How does a binder grip a surface where greasy and charged side chains sit shoulder to shoulder? This site, on a bacterial UBC core domain-containing protein, offers a helix that mixes isoleucine and serine with arginine and lysine, next to loops carrying tryptophans and acidic residues. Covering the nonpolar parts is favorable, but polar groups that lose their water along the way need new partners.

The target sequence is: MMKERMLKEIELLRAKYPNLQHGENYDWILIPDFPLPDGLNRKQTKLLFLIPSSYPHTAPDNFYVESGLKLSNDNPIQNYSEGAGVPLGGSWGCFSWHAEQWHPSSSTEEGDNLLSFMRSVKIRLRELG

The starting binder is a 123-residue nanobody: QVQLQESGGGLVQAGGSLRLSCAASERLSSIGAMGWFRQAPGREREFLAQINLKGGLTYYAESVKDRTTISRDNAKNTVYLEMNNLNADDTGIYFCAAEPDDSDPWGDDYIYWGQGTQVTVSS

Predicted complex (target, then binder):
Amino acid sequence: MMKERMLKEIELLRAKYPNLQHGENYDWILIPDFPLPDGLNRKQTKLLFLIPSSYPHTAPDNFYVESGLKLSNDNPIQNYSEGAGVPLGGSWGCFSWHAEQWHPSSSTEEGDNLLSFMRSVKIRLRELG
Amino acid sequence: QVQLQESGGGLVQAGGSLRLSCAASERLSSIGAMGWFRQAPGREREFLAQINLKGGLTYYAESVKDRTTISRDNAKNTVYLEMNNLNADDTGIYFCAAEPDDSDPWGDDYIYWGQGTQVTVSS
């Protein structure tokens, strides 16, 4: 993982998610105020994902939300499980999420990157509403 | 402003395939993402597939992922949806939509929408 690349991508993410937090070694990203669609038991959530050591060659895998996320109609959330362990500690739920057709570039302005990953996370969560 | 035009709809036999096109008024490289949705009569609009146009990252709705492919042709400013093994439940209006590169993270992801193309699956 290149520190310089992570700093550039975090700057791009902060333009969209100004309260973003990250690990000292750039091994996780936390968005504390990610908006959720109607139809869930919350209006927003902490949203967490981990950065693999081989990033950008390997995409982030799975993403995590505050424990206790539920659909208002009590139906189960597909591909979601409670009790995930993450480096930050605390109580998290995990969305099973695996990137397909991940095509990174040496430039942070082209190719797949953390912004494109977040686009996919947004649409996954919007499908719940 | 991005203008989108769907084409390729029509009548399809059950068990057959569809291939829809969505032509964009701008280069695909200037658009953040594009996706396909559909709406059956009396039902809410349903997400089908999305492609990140800055790279290649794709995402498919679980209900259709095993028979659906989203793809693009940058030279034609066009994104495609292919869907196989059609059945009557696939009947509806299919919409192409686009998310600008600088979209608001708190608002709707897809701001620009085509007018839609009708797909009817007959037995």
């Amino acid at each position: 993982m290149m520190k310089e690349r992570m700093l550039k991508e975090i700057e791009l993410l902060r333009a969209k998610y100004p309260n973003l937090q990250h690990g000292e070694n750039y091994d996780w990203i936390l968005i504390p105020d990610f908006p959720l669609p109607d139809g869930l038991n919350r209006k927003q959530t902490k949203l967490l994902f981990l950065i693999p050591s081989s990033y950008p060659h390997t995409a982030p895998d799975n993403f995590y939300v505050e424990s206790g996320l539920k659909l208002s109609n009590d139906n189960p959330i597909q591909n979601y499980s409670e009790g995930a362990g993450v480096p930050l500690g605390g109580s998290w739920g995990c969305f099973s999420w695996h990137a397909e057709q991940w095509h990174p570039s040496s430039s942070t302005e082209e190719g797949d990157n953390l912004l494109s990953f977040m686009r996919s996370v947004k649409i996954r969560l919007r499908e719940l509403g | 402003q991005v203008q989108l035009q769907e084409s390729g709809g029509g009548l399809v036999q059950a068990g057959g395939s569809l291939r829809l096109s969505c032509a964009a008024s701008e280069r695909l490289s200037s658009i953040g993402a594009m996706g396909w949705f559909r709406q059956a009569p009396g039902r809410e609009r349903e997400f089908l597939a999305q492609i990140n146009l800055k790279g290649g990252l794709t995402y498919y709705a679980e209900s259709v992922k095993d028979r659906t492919t989203i793809s693009r042709d940058n030279a034609k400013n066009t994104v495609y949806l292919e869907m196989n093994n059609l059945n009557a439940d696939d009947t509806g209006i299919y919409f192409c939509a686009a998310e600008p590169d600088d979209s608001d993270p708190w608002g709707d992801d897809y701001i620009y929408w085509g007018q839609g193309t009708q797909v009817t699956v007959s037995s």

Numbering runs sequentially along each chain and follows no antibody scheme. Every structure and outcome here is computed, and none has been confirmed by experiment. Each trial makes substitutions in the best binder so far, called the parent sequence, and is judged against it.

In the starting model, the binder's CDR2 loop lies along target residues Ala99 to Trp102 and reaches Asp112. Its CDR3 loop sets acidic side chains against the target's Arg119, Lys122 and Arg126, while binder Phe47, Gln50 and Tyr59 gather around target Ile123.

Following Gly32→His + Tyr59→Trp + Trp106→Phe in the first trial, the complex shows greatly impaired predicted binding. In the parent sequence, Gly32 of CDR1 grazes target Arg119, and Trp106 of CDR3 rests on target Pro35. Binder Tyr59 lies against the target's Trp97, Ile123 and Arg124 and hydrogen-bonds to its Glu127. The variant cannot be placed reliably, so the damage cannot be traced to any one of these changes in size.

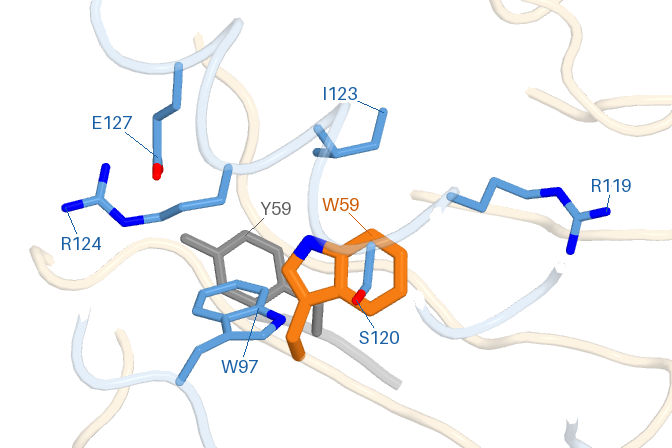
Tyr59→Trp near target Trp97, Ile123 and Glu127, with the old side chain gray, the new one orange and target residues blue. In every panel, a dashed line is a polar contact in that particular model; the text follows the consensus of the predictions, so the two can differ.

Bearing Tyr59→Arg + Asp101→Arg + Asp109→Asn, the binder is predicted to bind far less strongly. Its Asp101 originally forms a salt bridge with target Arg119, and its Asp109 pairs with target Lys122 and Arg126. No dependable binding geometry emerges. Removing acids while adding arginines plausibly makes the binder a poor match for this basic helix.

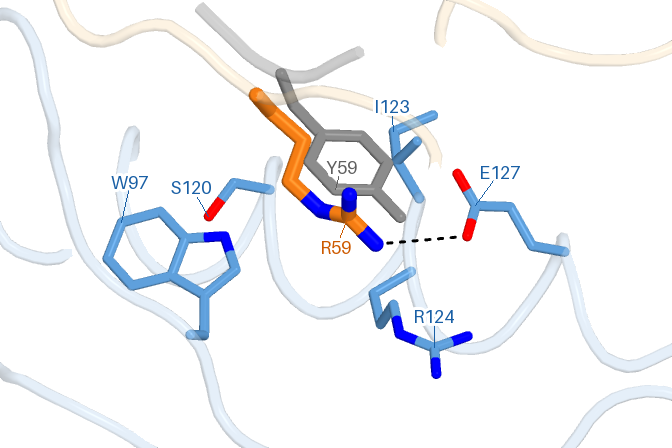
Tyr59→Arg beside target Trp97, Ile123, Arg124 and Glu127.

If Lys54→Ser is introduced, the computed verdict for binding is severe impairment. This CDR2 lysine hydrogen-bonds to target Gly111, backbone to backbone, which serine could in principle do too. Yet the variant finds no convincing position on the target, a result the contacts do not explain.

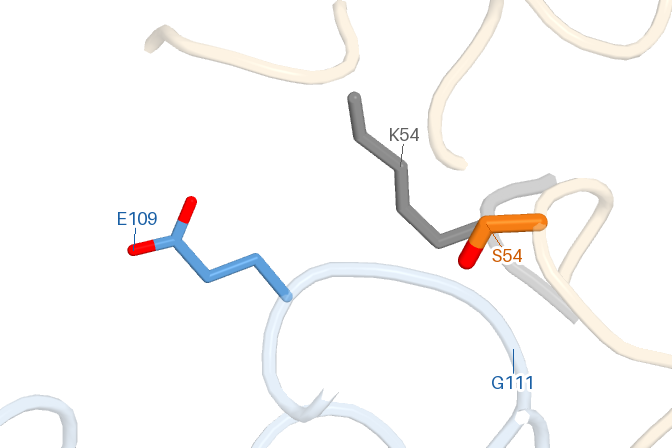
Lys54→Ser with target Glu109 and Gly111.

Predicted binding, given Leu57→Asn + Ser103→Glu + Asp109→Glu, drops sharply. Binder Leu57 starts out nestled against the target's Ala99, Trp102 and Ser116, and binder Ser103 has a backbone hydrogen bond with target Lys16. Glutamate keeps the charge at position 109 but carries it farther out. Without a trustworthy model of the complex, that longer reach cannot be separated from the other changes.

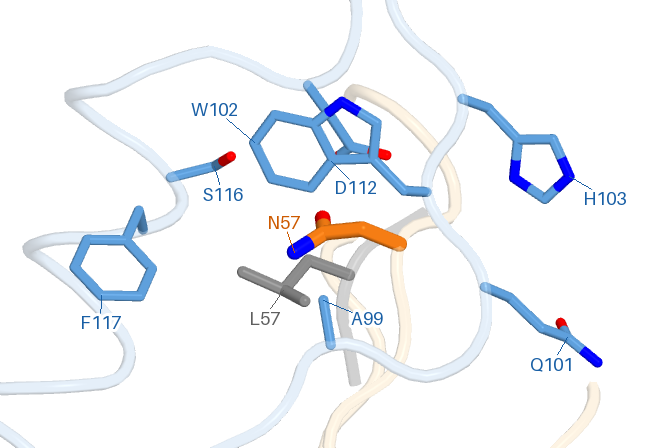
Leu57→Asn among target Ala99, Trp102, Asp112 and Ser116.

Provided Gln50→Tyr is present, the binder's hold on the target is expected to loosen. The new CDR2 ring keeps glutamine's contact with target Ile123 and also reaches Arg119, but the binder shifts. CDR3 gains contacts with target Leu13, Lys16 and Leu115, while binder Phe47 and Tyr59 stop pressing on target Glu127 and binder Leu57 loses its backbone bond to target Gln101. The ring seems to fit only at the expense of the surrounding interface.

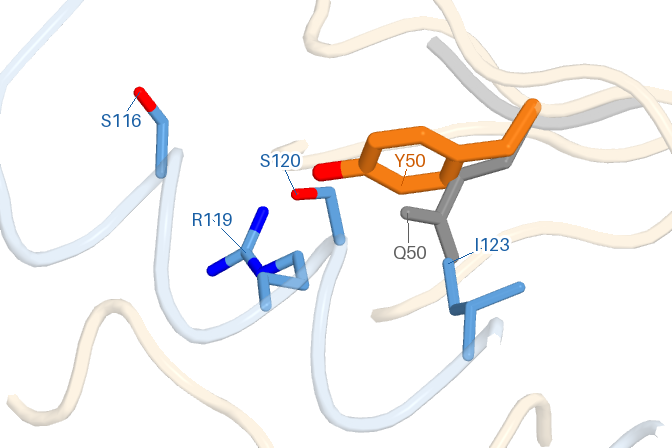
Gln50→Tyr beside target Ser116, Arg119, Ser120 and Ile123.

After Asn52→Tyr, modelled binding deteriorates badly. The compact CDR2 asparagine hydrogen-bonds to target Asp112 and sits against target Ser116. The variant's placement is uncertain, but a reasonable inference is that an aromatic ring is too large for this close, polar contact.

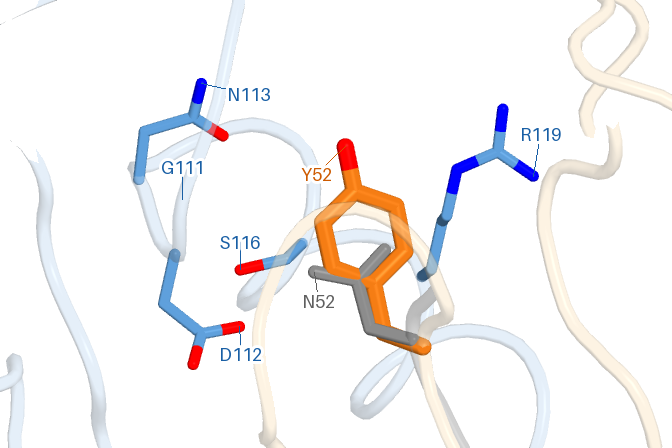
Asn52→Tyr near target Asp112, Ser116 and Arg119.

Following Gly32→Gln + Gln50→Leu + Asp109→Gln, the complex shows much weaker predicted binding. These substitutions add bulk beside target Arg119, remove an amide beside target Ile123 and neutralize the partner of target Lys122 and Arg126. No reliable structure shows which matters most.

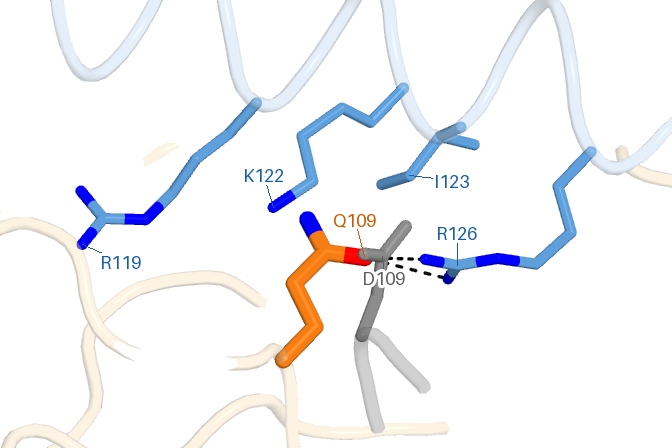
Asp109→Gln with target Arg119, Lys122, Ile123 and Arg126.

Bearing Gly56→Asp + Leu57→Ile + Ser103→Tyr, the binder is expected to bind much less strongly. Its Gly56 and Leu57 originally make backbone hydrogen bonds with target Asp112, and its Ser103 makes one with target Lys16. The new contacts are unresolved. An aspartate might repel Asp112, or the loss of glycine might strain CDR2, though the other substitutions could also contribute.

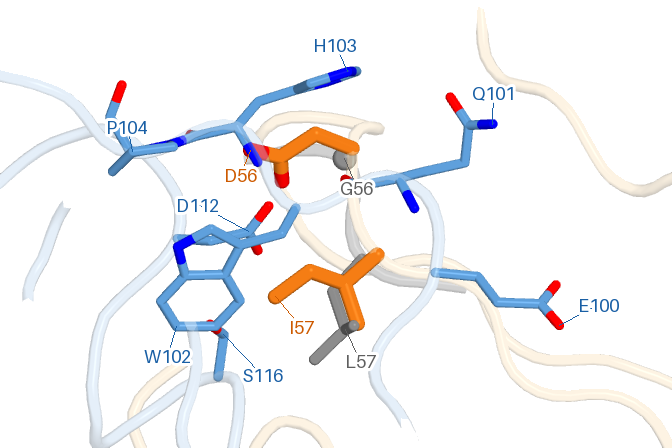
Leu57→Ile and Gly56→Asp laid onto the parent sequence's pose, near target Gln101, Trp102 and Asp112.

If Gly56→Lys + Leu57→Arg + Pro105→Phe is introduced, the predicted verdict is a large loss of binding. Positive charges near target Asp112 look attractive on paper, but these are long side chains for a closely fitted loop. The binder also gives up the rigid CDR3 proline that leans on target Lys16 and Tyr17. No credible complex is available to tell these effects apart.

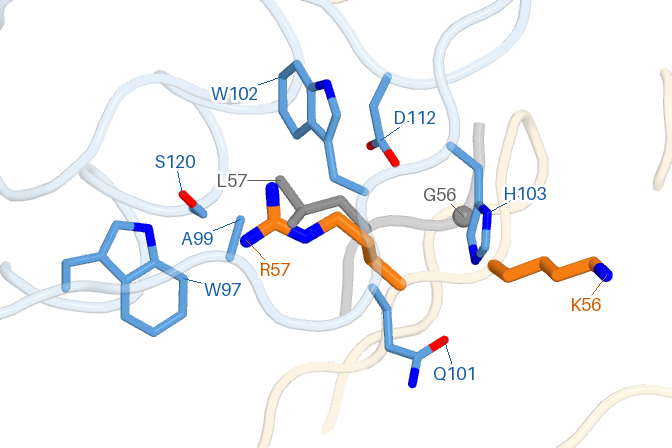
Leu57→Arg and Gly56→Lys near target Ala99, Trp102 and Asp112.

Computed binding, given Gly32→Trp, drops steeply. Where glycine only brushes target Arg119, tryptophan lies against both Arg119 and Leu115. However, binder Asp101 loses its salt bridge and backbone hydrogen bond to that arginine, and binder Pro105 leaves target Lys16. The large ring apparently displaces interactions worth more than those it adds.

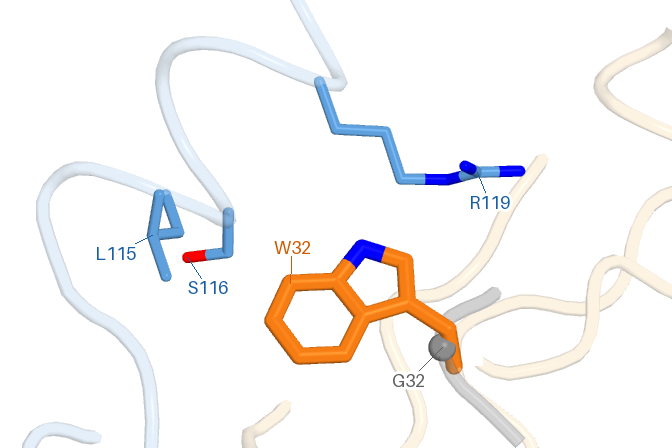
Gly32→Trp beside target Leu115, Ser116 and Arg119.

Provided Asp109→Tyr is present, the binder's predicted hold loosens greatly. Tyrosine cannot reproduce the salt bridges to target Lys122 and Arg126, and the variant has no well-defined docking position. It probably surrenders the charge pairing without offering a shape that fits in return.

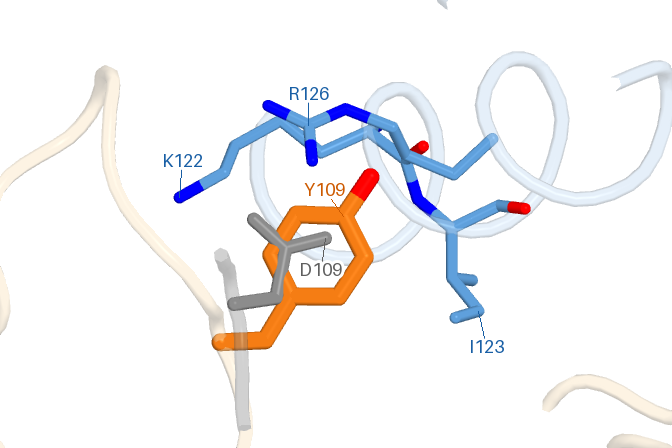
Asp109→Tyr with target Lys122, Ile123 and Arg126.

After Gly32→Ala + Leu57→Ser + Asp109→Pro, predicted binding improves greatly, and this variant becomes the parent sequence. Binder Ala32 now rests on target Arg119. Binder Ser57 gives up leucine's contacts with target Ala99 and Ser116, but stays against Trp102 and adds a hydrogen bond to Asp112. Binder Pro109 trades the salt bridges for close contact with target Lys122 and Ile123, so an acid is not essential there.

Nearby hydrogen bonds reorganize. Binder Asn52 switches from target Asp112 to the backbone of Ser116, and binder Thr58 and Phe47 gain bonds to target Glu100 and Glu127, respectively. Binder Lys54 and Gly56 lose their backbone bonds to the target. Compact side chains may let the surfaces settle together better, although no single substitution can take the credit.

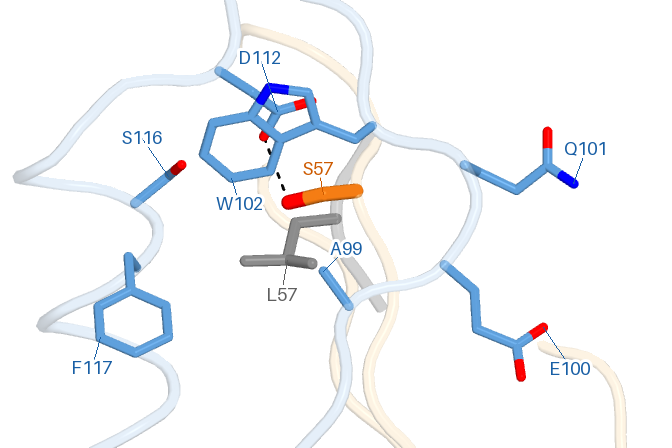
Leu57→Ser among target Ala99, Gln101, Trp102, Asp112 and Ser116.

Following Gly55→Asn + Ser57→Pro + Tyr110→Asp, the complex shows heavily impaired binding in the model. Binder position 55 exchanges a backbone bond with target His103 for contact with Asp112. Proline, with neither a hydroxyl nor a backbone NH, touches target Asp112 but makes none of serine's hydrogen bonds, and binder Asp110 loses tyrosine's contact with target Ile123. The binder shifts, bringing its framework Glu44 to target Leu71, Asn73 and Asn75 and pulling its Phe47 off target Ile123 and Glu127.

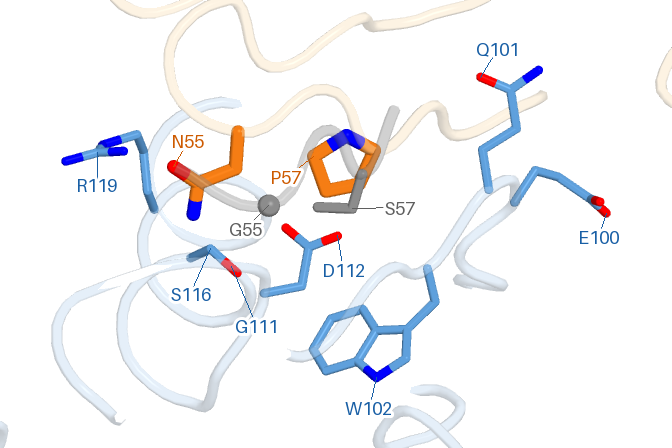
Ser57→Pro and Gly55→Asn near target Gln101, Trp102 and Asp112.

Bearing Tyr59→Phe, the binder is predicted to bind more strongly, and the substitution is carried forward. By this stage the tyrosine has moved from its starting surroundings to lie against target Trp97, His98, Ala99 and Ser120, hydrogen-bonding to the last. Phenylalanine loses that bond, keeps those neighbors and adds target Phe117. Binder Phe47 also gains contact with target Trp97, and binder Gln50 with target Ser120. In this partly aromatic niche, the hydroxyl probably costs more to accommodate than its bond repays.

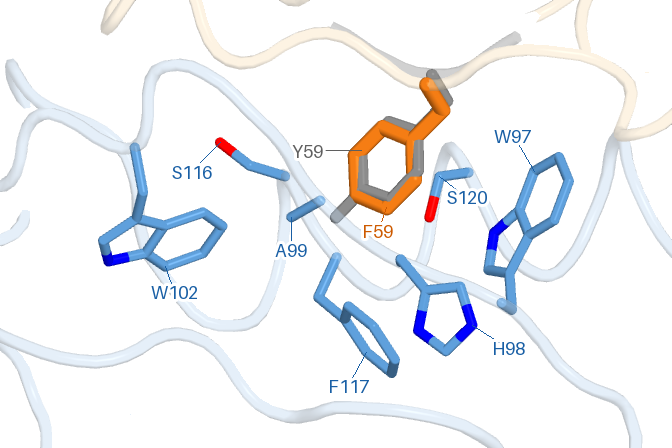
Tyr59→Phe among target Trp97, His98, Ala99, Phe117 and Ser120.

If Gln50→Ile + Gly56→Tyr + Ser57→Lys is introduced, the computed verdict is much poorer binding. The set removes the amide against target Ser120, puts a ring where glycine skims target Gln101 and Asp112, and replaces the hydroxyl bonded to Asp112. Crowding along CDR2 is plausible, but the variant's placement is too uncertain to confirm it.

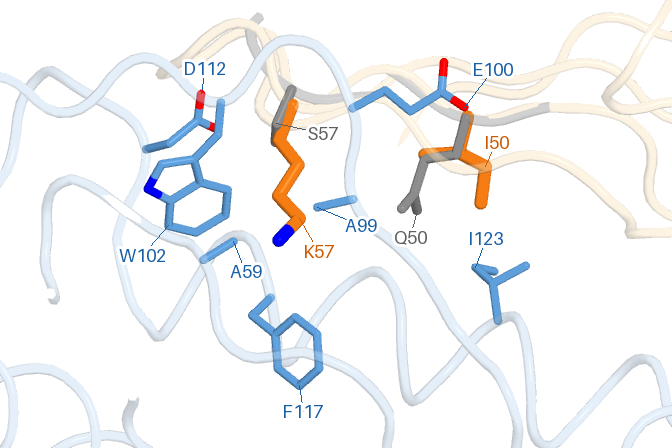
Ser57→Lys and Gln50→Ile laid onto the parent sequence's pose, near target Trp102, Asp112, Phe117 and Ile123.

Predicted binding, given Pro109→Val, drops. Valine touches target Lys122 and Ile123 just as proline does, but binder Gly107 loses its backbone bond to target Arg126, and binder Asp108 loses contact with the same arginine. This suggests that proline's constrained backbone helps position the neighboring stretch of CDR3.

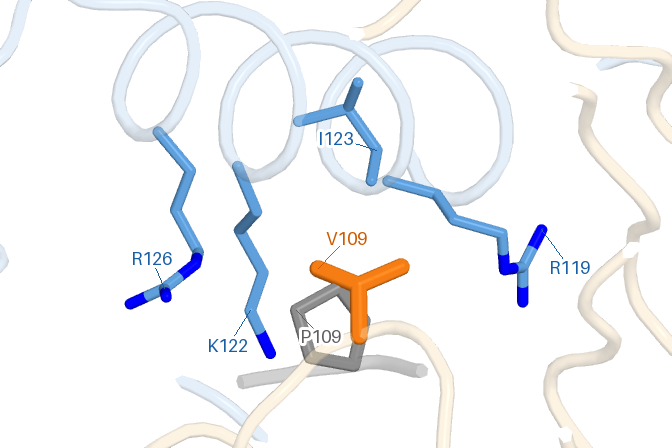
Pro109→Val beside target Lys122, Ile123 and Arg126.

Provided Thr58→Val + Ser103→Trp + Pro109→Leu is present, the modelled hold loosens dramatically. Binder Val58 keeps the backbone pairing with target Glu100 but lacks threonine's hydrogen-bonding hydroxyl. Binder Trp103 spreads over target Lys16, Tyr17, Leu115 and Lys122, and binder Leu109 keeps proline's neighbors. Meanwhile, binder Ala32 leaves target Arg119, and binder Asn52 and Pro105 lose bonds to target Ser116 and Tyr17. The added surface apparently fails to repay these losses.

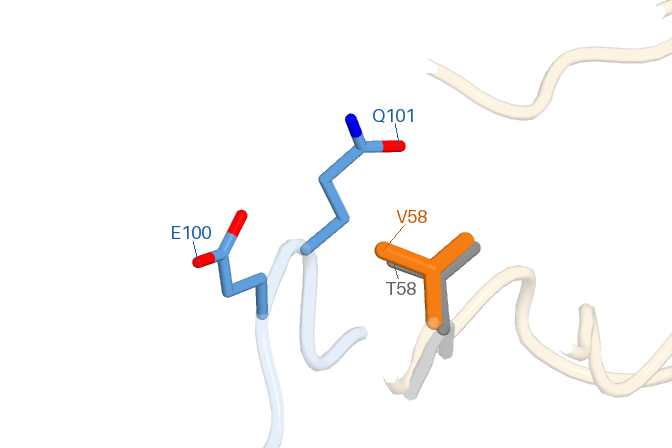
Thr58→Val with target Glu100 and Gln101.

After Asp104→Glu, predicted binding remains comparable, and the parent sequence is kept. This CDR3 position makes a backbone hydrogen bond with target Lys122 in either form, which may be why side-chain length matters little. Binder Ser103 gains a backbone bond with target Lys16, while binder Gly107 loses one with target Lys122.

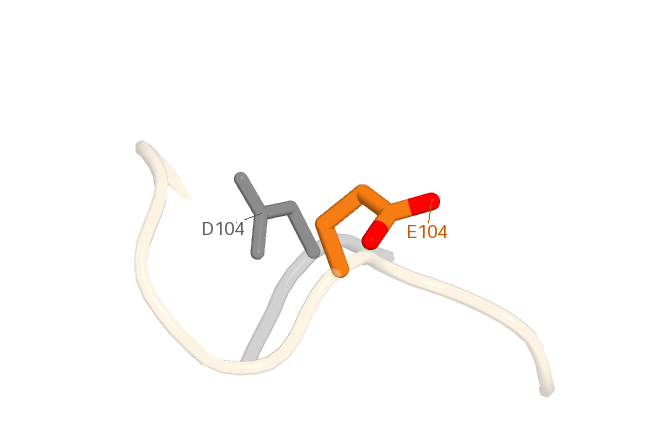
Asp104→Glu, with no target residue close enough to be drawn.

The best design overall carries Gly32→Ala + Leu57→Ser + Tyr59→Phe + Asp109→Pro. Its interface is confidently modelled, and its predicted binding is far better than that of the starting nanobody.

Its sequence is: QVQLQESGGGLVQAGGSLRLSCAASERLSSIAAMGWFRQAPGREREFLAQINLKGGSTFYAESVKDRTTISRDNAKNTVYLEMNNLNADDTGIYFCAAEPDDSDPWGDPYIYWGQGTQVTVSS

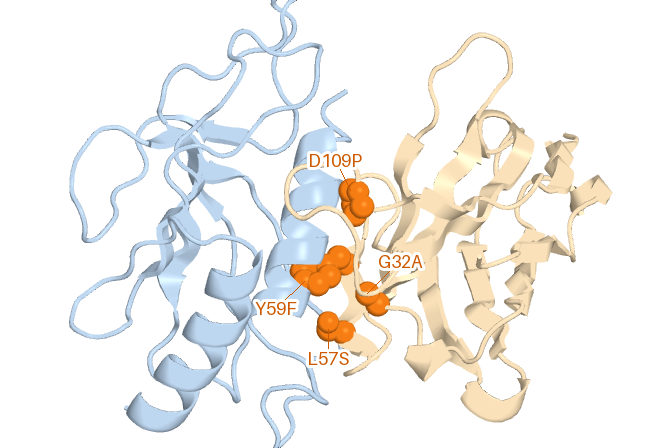
The whole final complex, with the target pale blue, the binder pale orange and side chains that differ from the start as orange spheres.

For this target, the predictions favor an aromatic center bordered by compact polar residues. Binder Phe59 meets the target's Trp97 and Phe117 and does better there without a hydroxyl, while framework Phe47 covers target Trp97 and Ile123. In CDR2, Asn52, Ser57 and Thr58 supply short hydrogen-bonding side chains for the target's Ser116 backbone, Asp112 and Glu100 backbone, respectively.

Along the basic helix, the favored binder places a small Ala32 and an acidic Glu99 at target Arg119, a rigid Pro109 at target Lys122 and Ile123, and Tyr110 on that same isoleucine. Its Pro105 and Trp106 extend the nonpolar contact around target Tyr17.

The predictions argue against large rings at binder positions 32, 50, 52 and 109, and against replacing Lys54 with serine. Gly56 is also safest left alone, though it changes only in combination with other residues. Above all, they favor side chains that leave the neighboring loop contacts intact, since bulky replacements repeatedly gain local contact while predicted binding falls.